# Mutating a nanobody against a helix-turn-helix regulator

The target is a helix-turn-helix transcriptional regulator from Chloroflexota, possibly a single domain of it: MMTDYDDLTLYFKALAHPARLQILDMLRRGEVCVCHIETALRKRQPYVSQQLMLLREAGLVESRKEGLQVYYRLADTRIADILEATCGSLSHSEHKPLKDCPCPVCTAESVSA

The starting binder is a 117-residue nanobody: QVQLQESGGGLVQAGGSLRLSCAASGSIDISYLAGWYRQAPGKQRELVAVIADFLTYLADSVKGRFTISRDNAKNTVYLQMDSLRPEDTAVYYCNAFEDEDDGEPYWGQGTQVTVSS

In silico complex, binder last:
């Protein structure tokens, strides 16, 4: 069903939500841990986890576990193109560190500064 | 007033089926975002299924055996569990969010599912 219009409709329905669009837009810069997503969206873990699972079921993201952290990345090359066309090109190639985020990206920036 | 109430748990032989219900009462609208979690003794709580609008998710460990659905007229979310295995033994919890601005979900009290071999 991946190429029929019913499948395509489900694909766009998975995109049609502010929190899911924010997650996907964030992931254009590379993978991040769940804690970074929680911090950026200012949402609690159950909300973020449930949104991420809907995105994964739609084939838009995939995850990997490393130690106690779970990382997410874009899984579908089409979504990066859609976001570039609608949200514009990335102004930065790397994730911005977030205040009070314990993820390796945010703590590495704090330590090296 | 009880806000979310799970029911339908019990003891069942391996290969059997159970249908769990998560009924919302009062003014709670269960249609925005709801999920099923389970917690086996000595393990962390894990997400099993999610339903939102026309989208669903099932964890890999239960895909093909479990189905999540919603009846908006009854304000109830269901988890149909088929081909049950002893590894599915756990307390099952549902949660629900009324909208994206709500910081905390509503949680049910849980219902025990025990699958004997």

Numbering runs sequentially along each chain, without an antibody scheme. All structures and binding outcomes here are computed, not measured.

The site spans the target's helical residues around K13 and from P46 to E57, plus a basic loop, R42 to R44. Initially, the binder's L33 and V50 touch target Q50, while its Y37 and N95 hydrogen-bond to it. Each mutant is compared with its parent, the best design so far.

## L33Y/G103E

Does L33Y/G103E send predicted binding up, down or neither? Down. In CDR1, residue 33 trades target Y47 for M53, while E103 in CDR3 forms a salt bridge with target K43. The binder shifts, and its Y32 and Y37 lose their original hydrogen bonds. Neither mutation can be blamed alone.

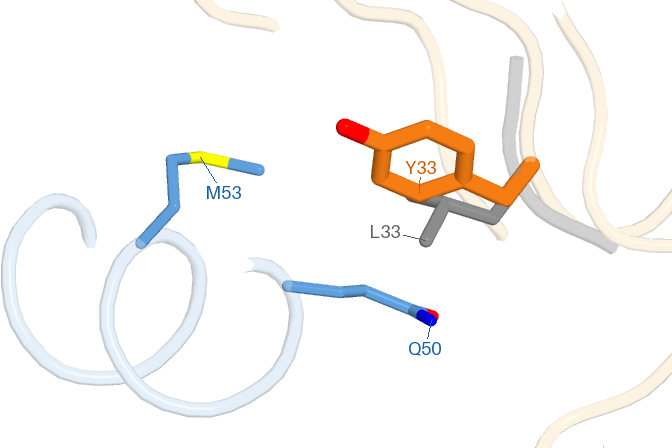
L33Y near target Q50 and M53, with the parent overlaid on the new pose; old side chains are gray, new ones orange and target residues blue. Each close-up shows one of several predicted models, with close polar atoms joined by dashes; the text follows the consensus of the predictions, so the two can differ.

## E98D

Imagine changing only E98D: how would predicted affinity compare? It is higher, and this mutant becomes the parent. Neither acid at this CDR3 position holds a target contact. Binder F97 now reaches target Q50, and P105 meets R44 and P46, so the shorter side chain may help indirectly by reshaping the loop.

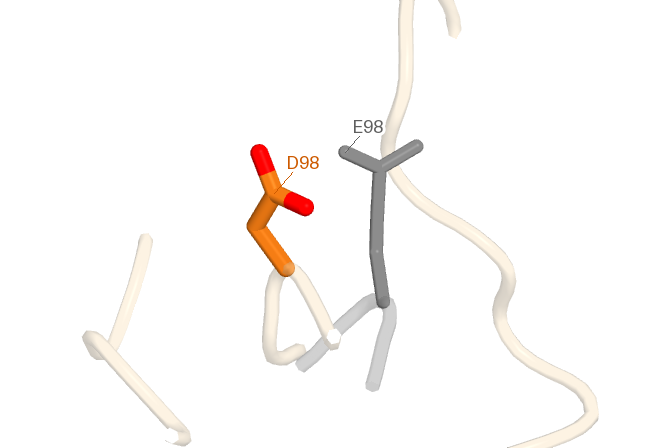
E98D, with no target residue close enough to draw.

## F54A/F97V

Could you order F54A/F97V without expecting to lose binding? No, predicted binding drops. In CDR2, alanine only grazes target K13, where phenylalanine rested. In CDR3, valine keeps target Y47 but loses P46 and Q50. New hydrogen bonds from CDR3 apparently cannot offset removing both rings.

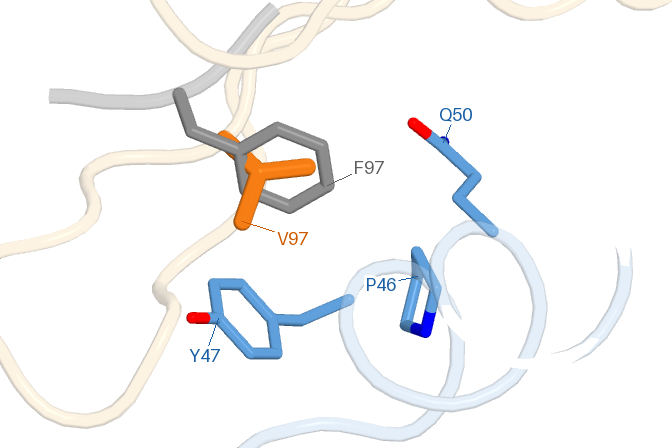
F97V beside target P46, Y47 and Q50.

## G35K/Y57G

Which way does G35K/Y57G push modelled binding? Downward. K35 in CDR1 adds a hydrogen bond to target Q50 and touches M53, but glycine gives up the contact that CDR2's Y57 made with M53. The binder moves and CDR1 leaves target Y47. Crowding or lost packing could be responsible.

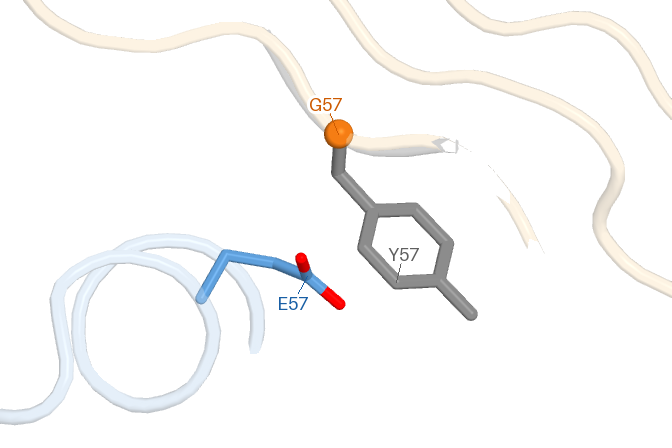
Y57G near target E57, with the parent overlaid on the new pose.

## V50Y

Might V50Y be expected to bind more poorly? Yes, much more poorly. The binder's V50, in CDR2, nestles against target Q50 and L54. With tyrosine, no reliable complex emerges, suggesting that the space cannot take a larger, more polar side chain.

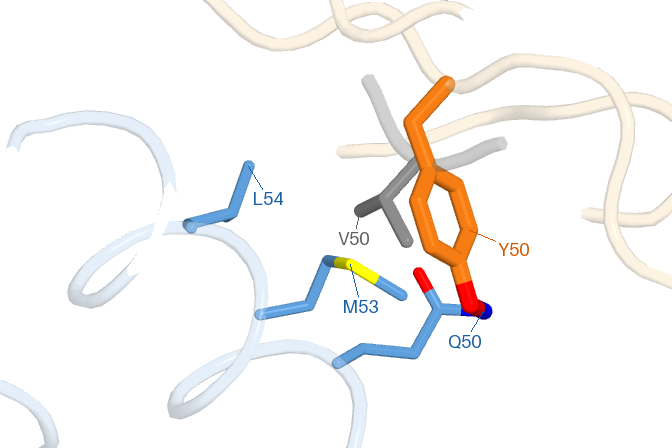
V50Y beside target Q50, M53 and L54.

## G103E

Is predicted binding up, down or flat with G103E alone? Down. Like glycine, glutamate only brushes the target's basic loop, and the earlier salt bridge is absent. Binder F97 loses target Q50 and P105 loses R44, though these small changes do not clearly explain the drop.

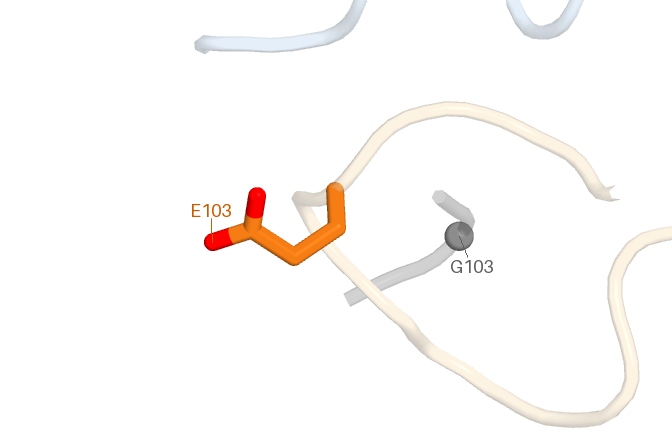
G103E, with the parent overlaid on the new pose and no target residue close enough to draw.

## L55T

Suppose the only difference is L55T: what happens to predicted affinity? It stays roughly unchanged, and the parent is kept. Threonine gives up this CDR2 leucine's contacts with target K13 and A14, while binder A52 gains one with target L54. The leucine seems dispensable here.

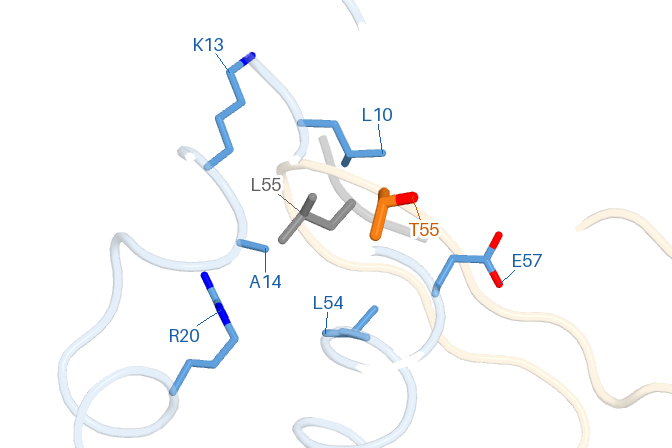
L55T among target L10, K13, A14, R20, L54 and E57.

## L33F

Is L33F a safe order if you want to keep binding? No, predicted binding falls sharply. Leucine lies against target Y47 and Q50, whereas phenylalanine lies against Q50, M53 and L54 in a shifted pose. As with tyrosine, a ring here seems to displace the binder.

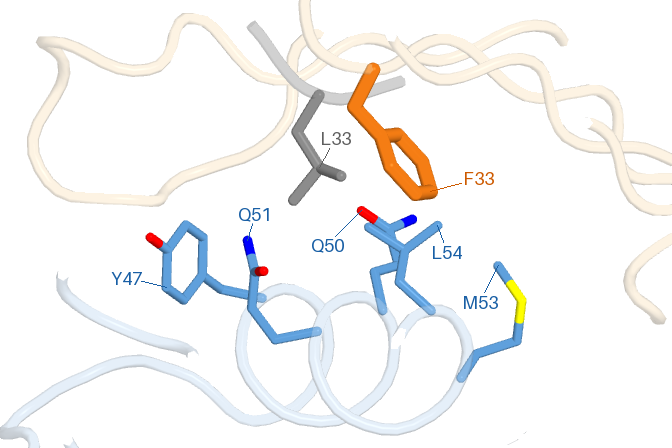
L33F among target Y47, Q50, Q51, M53 and L54.

## N95V

In which direction does N95V move predicted binding? Downward. At the base of CDR3, asparagine hydrogen-bonds to target Q50, which valine's side chain cannot do. Binder Y37 loses its bond to Q50 too, so the glutamine's amide probably lacks polar partners.

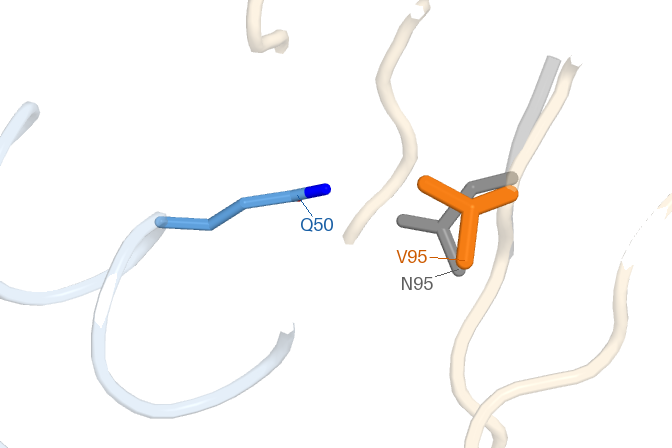
N95V beside target Q50.

## V50Q/D102W

Should we expect V50Q/D102W to weaken binding? Yes, greatly, and no dependable pose is found. The binder loses the valine against target Q50 and L54, along with a CDR3 acid near target K43. This pair cannot show which loss matters.

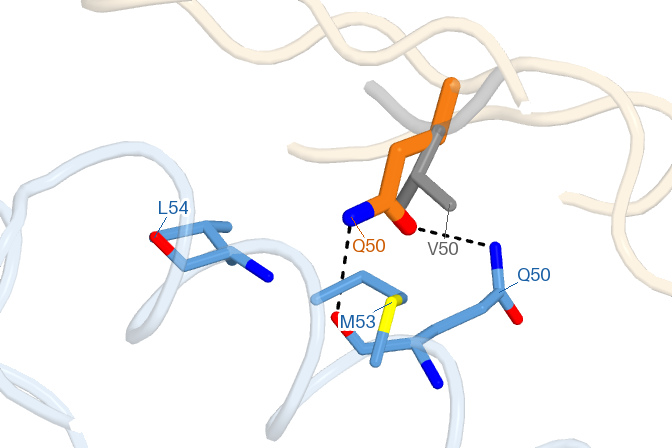
Binder V50Q beside target Q50, M53 and L54.

## L55G/F97P

Up, down or flat: where does L55G/F97P take predicted binding? Far down, with the binder's placement uncertain. The side chains covering target K13 and A14, and P46, Y47 and Q50, are both gone. Glycine loosens a backbone and proline restricts it, so either loop might also change shape.

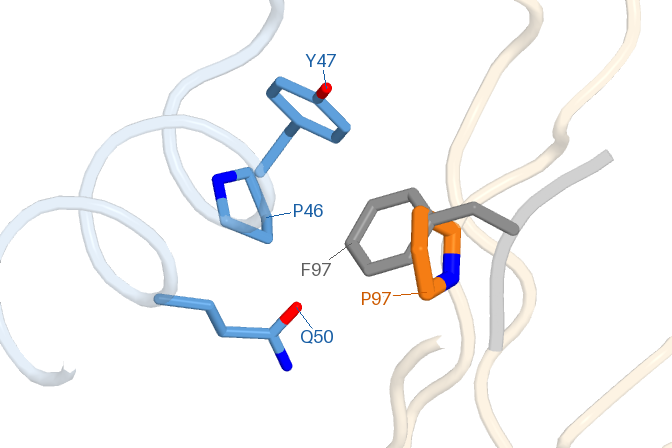
F97P beside target P46, Y47 and Q50.

## V50Q

Picture the parent with just V50Q: how does modelled affinity compare? It is far lower, again without a trustworthy pose, so this mutation suffices without D102W. Glutamine, like tyrosine, is longer and more polar than valine, which probably suits the space beside target L54 poorly.

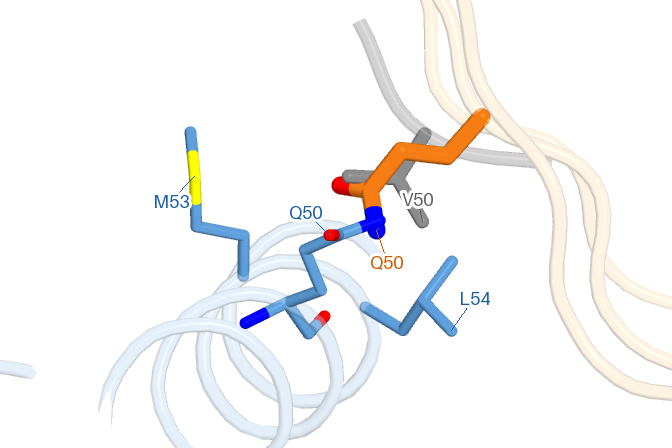
Binder V50Q near target Q50, M53 and L54.

## L33G

Can you order L33G and expect binding to hold? No, a large loss is predicted. Glycine loses leucine's contacts with target Y47 and Q50, and neighboring binder Y32 also leaves Y47. Together with the aromatic mutants, this suggests position 33 needs a medium-sized side chain.

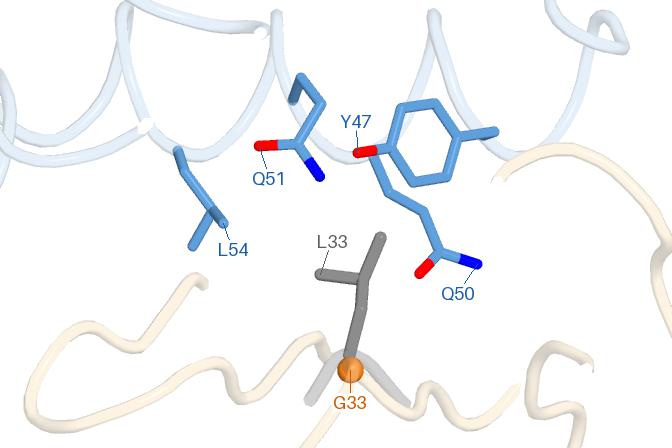
L33G among target Y47, Q50, Q51 and L54.

## L33Q/L55Y

Where does L33Q/L55Y push predicted binding? Steeply downward, with no convincing complex. A polar amide replaces the leucine against target Y47 and Q50, and a bulky ring replaces the one against K13 and A14. Position 33's sensitivity makes it a suspect, but neither mutation is isolated.

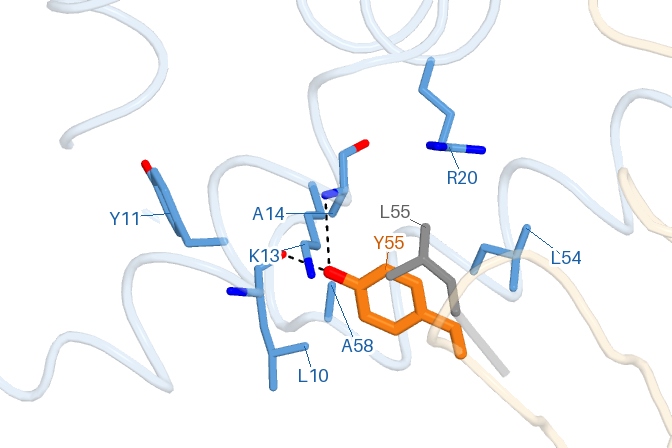
L55Y among target L10, Y11, K13, A14, R20, L54 and A58.

## A34P/Y57L

Is poorer binding expected from A34P/Y57L? Yes, far poorer. L57 keeps tyrosine's contact with target M53 and also touches E57, while P34 loses alanine's faint contact with Q50. Proline may distort the strand beside binder L33, though the pair leaves that unproven.

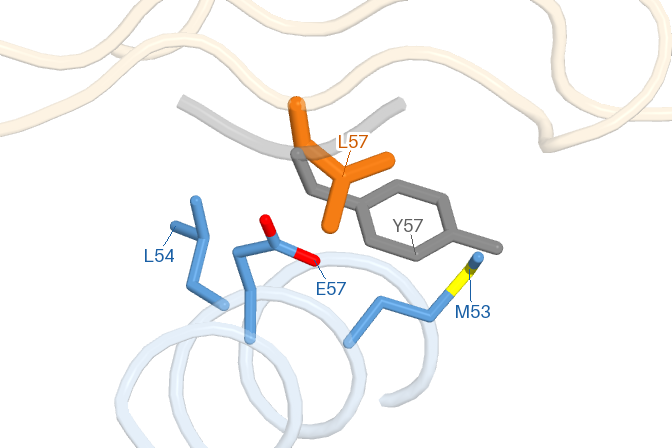
Y57L beside target M53, L54 and E57.

## L55R/F97M

Does predicted binding rise, fall or stay flat with L55R/F97M? It falls a long way, and no pose is credible. Arginine brings positive charge near target K13, and flexible methionine replaces the ring against target P46 and Y47. Either could hurt.

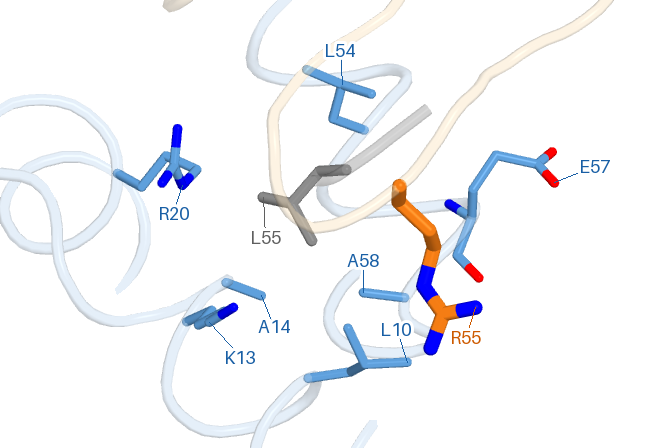
L55R among target L10, K13, A14, R20, L54, E57 and A58.

## F54E/G103D

Take the parent and add F54E/G103D: how does predicted affinity compare? It is higher, and both mutations carry forward. E54 keeps phenylalanine's contact with target K13 and adds a salt bridge. D103 only skims target R42, K43 and R44. Charge matching is plausible, but G103E alone lowered predicted binding, so an acid at 103 is not automatically helpful.

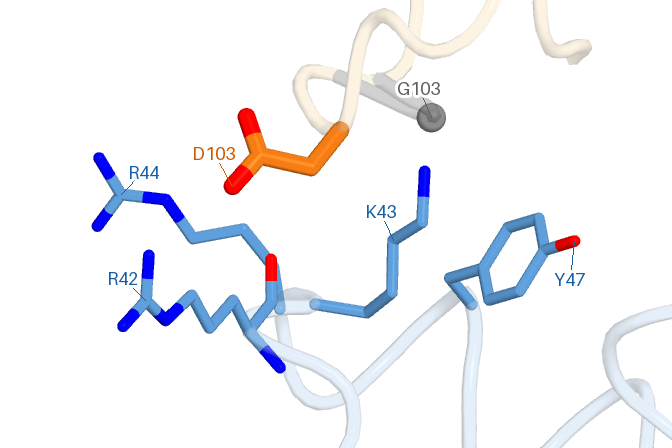
G103D near target R42, K43, R44 and Y47.

## Y32D/G35A

Could you order Y32D/G35A without fear of weaker binding? Yes, predicted binding improves, making this the parent. In CDR1, aspartate gives up tyrosine's hydrogen bonds and packing with target H17 and Y47, while alanine's methyl group settles against Q50. A snugger fit there may outweigh the loss, but neither mutation is tested alone.

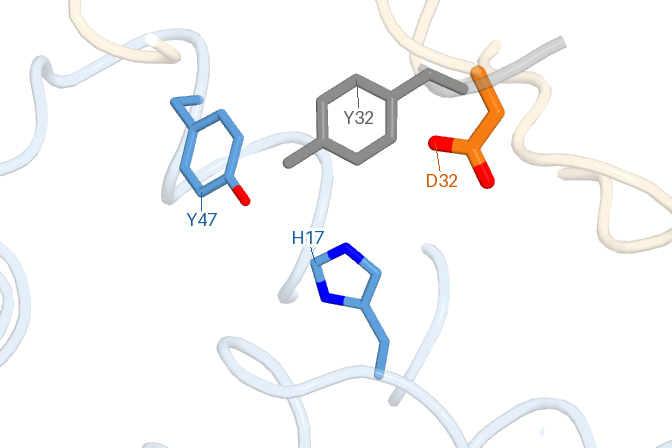
Y32D near target H17 and Y47.

## I28T/D99E

Which way does I28T/D99E move computed binding? Nowhere much, so the parent stays. Neither position 28 in CDR1 nor 99 in CDR3 holds a target contact before or after, which fits the outcome.

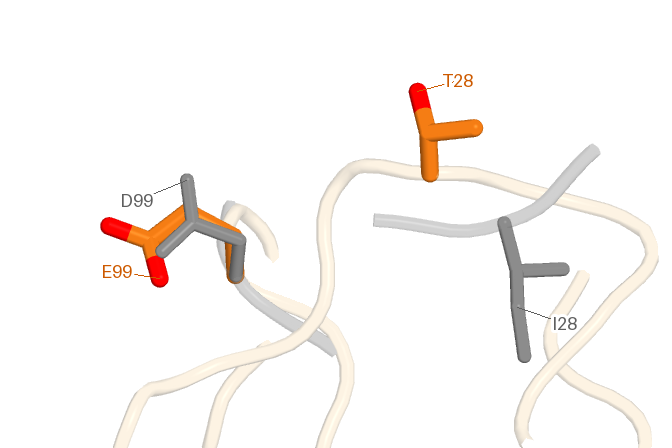
I28T/D99E, with the parent overlaid on the new pose and no target residue close enough to draw.

## The resulting design

The best design carries Y32D/G35A/F54E/E98D/G103D and is predicted to bind far better than the start, with a confidently modelled interface: QVQLQESGGGLVQAGGSLRLSCAASGSIDISDLAAWYRQAPGKQRELVAVIADELTYLADSVKGRFTISRDNAKNTVYLQMDSLRPEDTAVYYCNAFDDEDDDEPYWGQGTQVTVSS

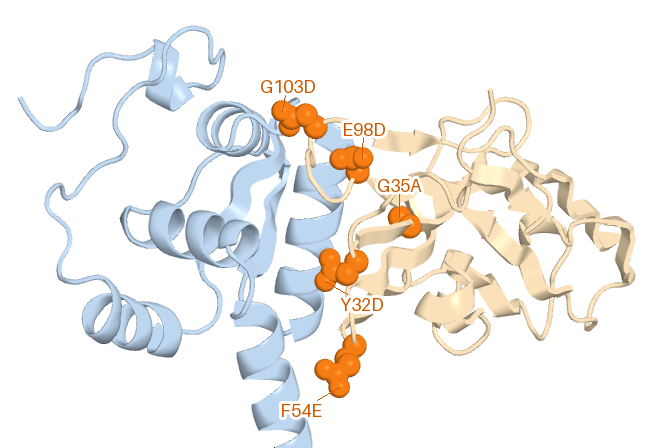
The whole final complex, with the target pale blue, the binder pale orange and mutated side chains as orange spheres.

## What this target wants

The predictions favor a close fit around target Q50. The binder supplies medium-sized, nonpolar L33, compact V50 and small A35 for packing, with N95 and Y37 as hydrogen-bond partners. Binder F97 covers target P46 and Y47, and Y57 covers M53. Every mutant replacing either ring fares worse, though always with a second mutation present.

Around that center, the favored design sets acids against the target's lysines: binder E54 pairs with K13, and D102 with K43. Binder K63 pairs with target E57. Position 55 tolerates threonine, and the tyrosine at 32 is not essential.

The predictions argue against rings or glycine at binder position 33, longer polar side chains at 50, removing the amide at 95, and glutamate at 103. They also show that a new contact can accompany a loss, especially when the whole binder shifts.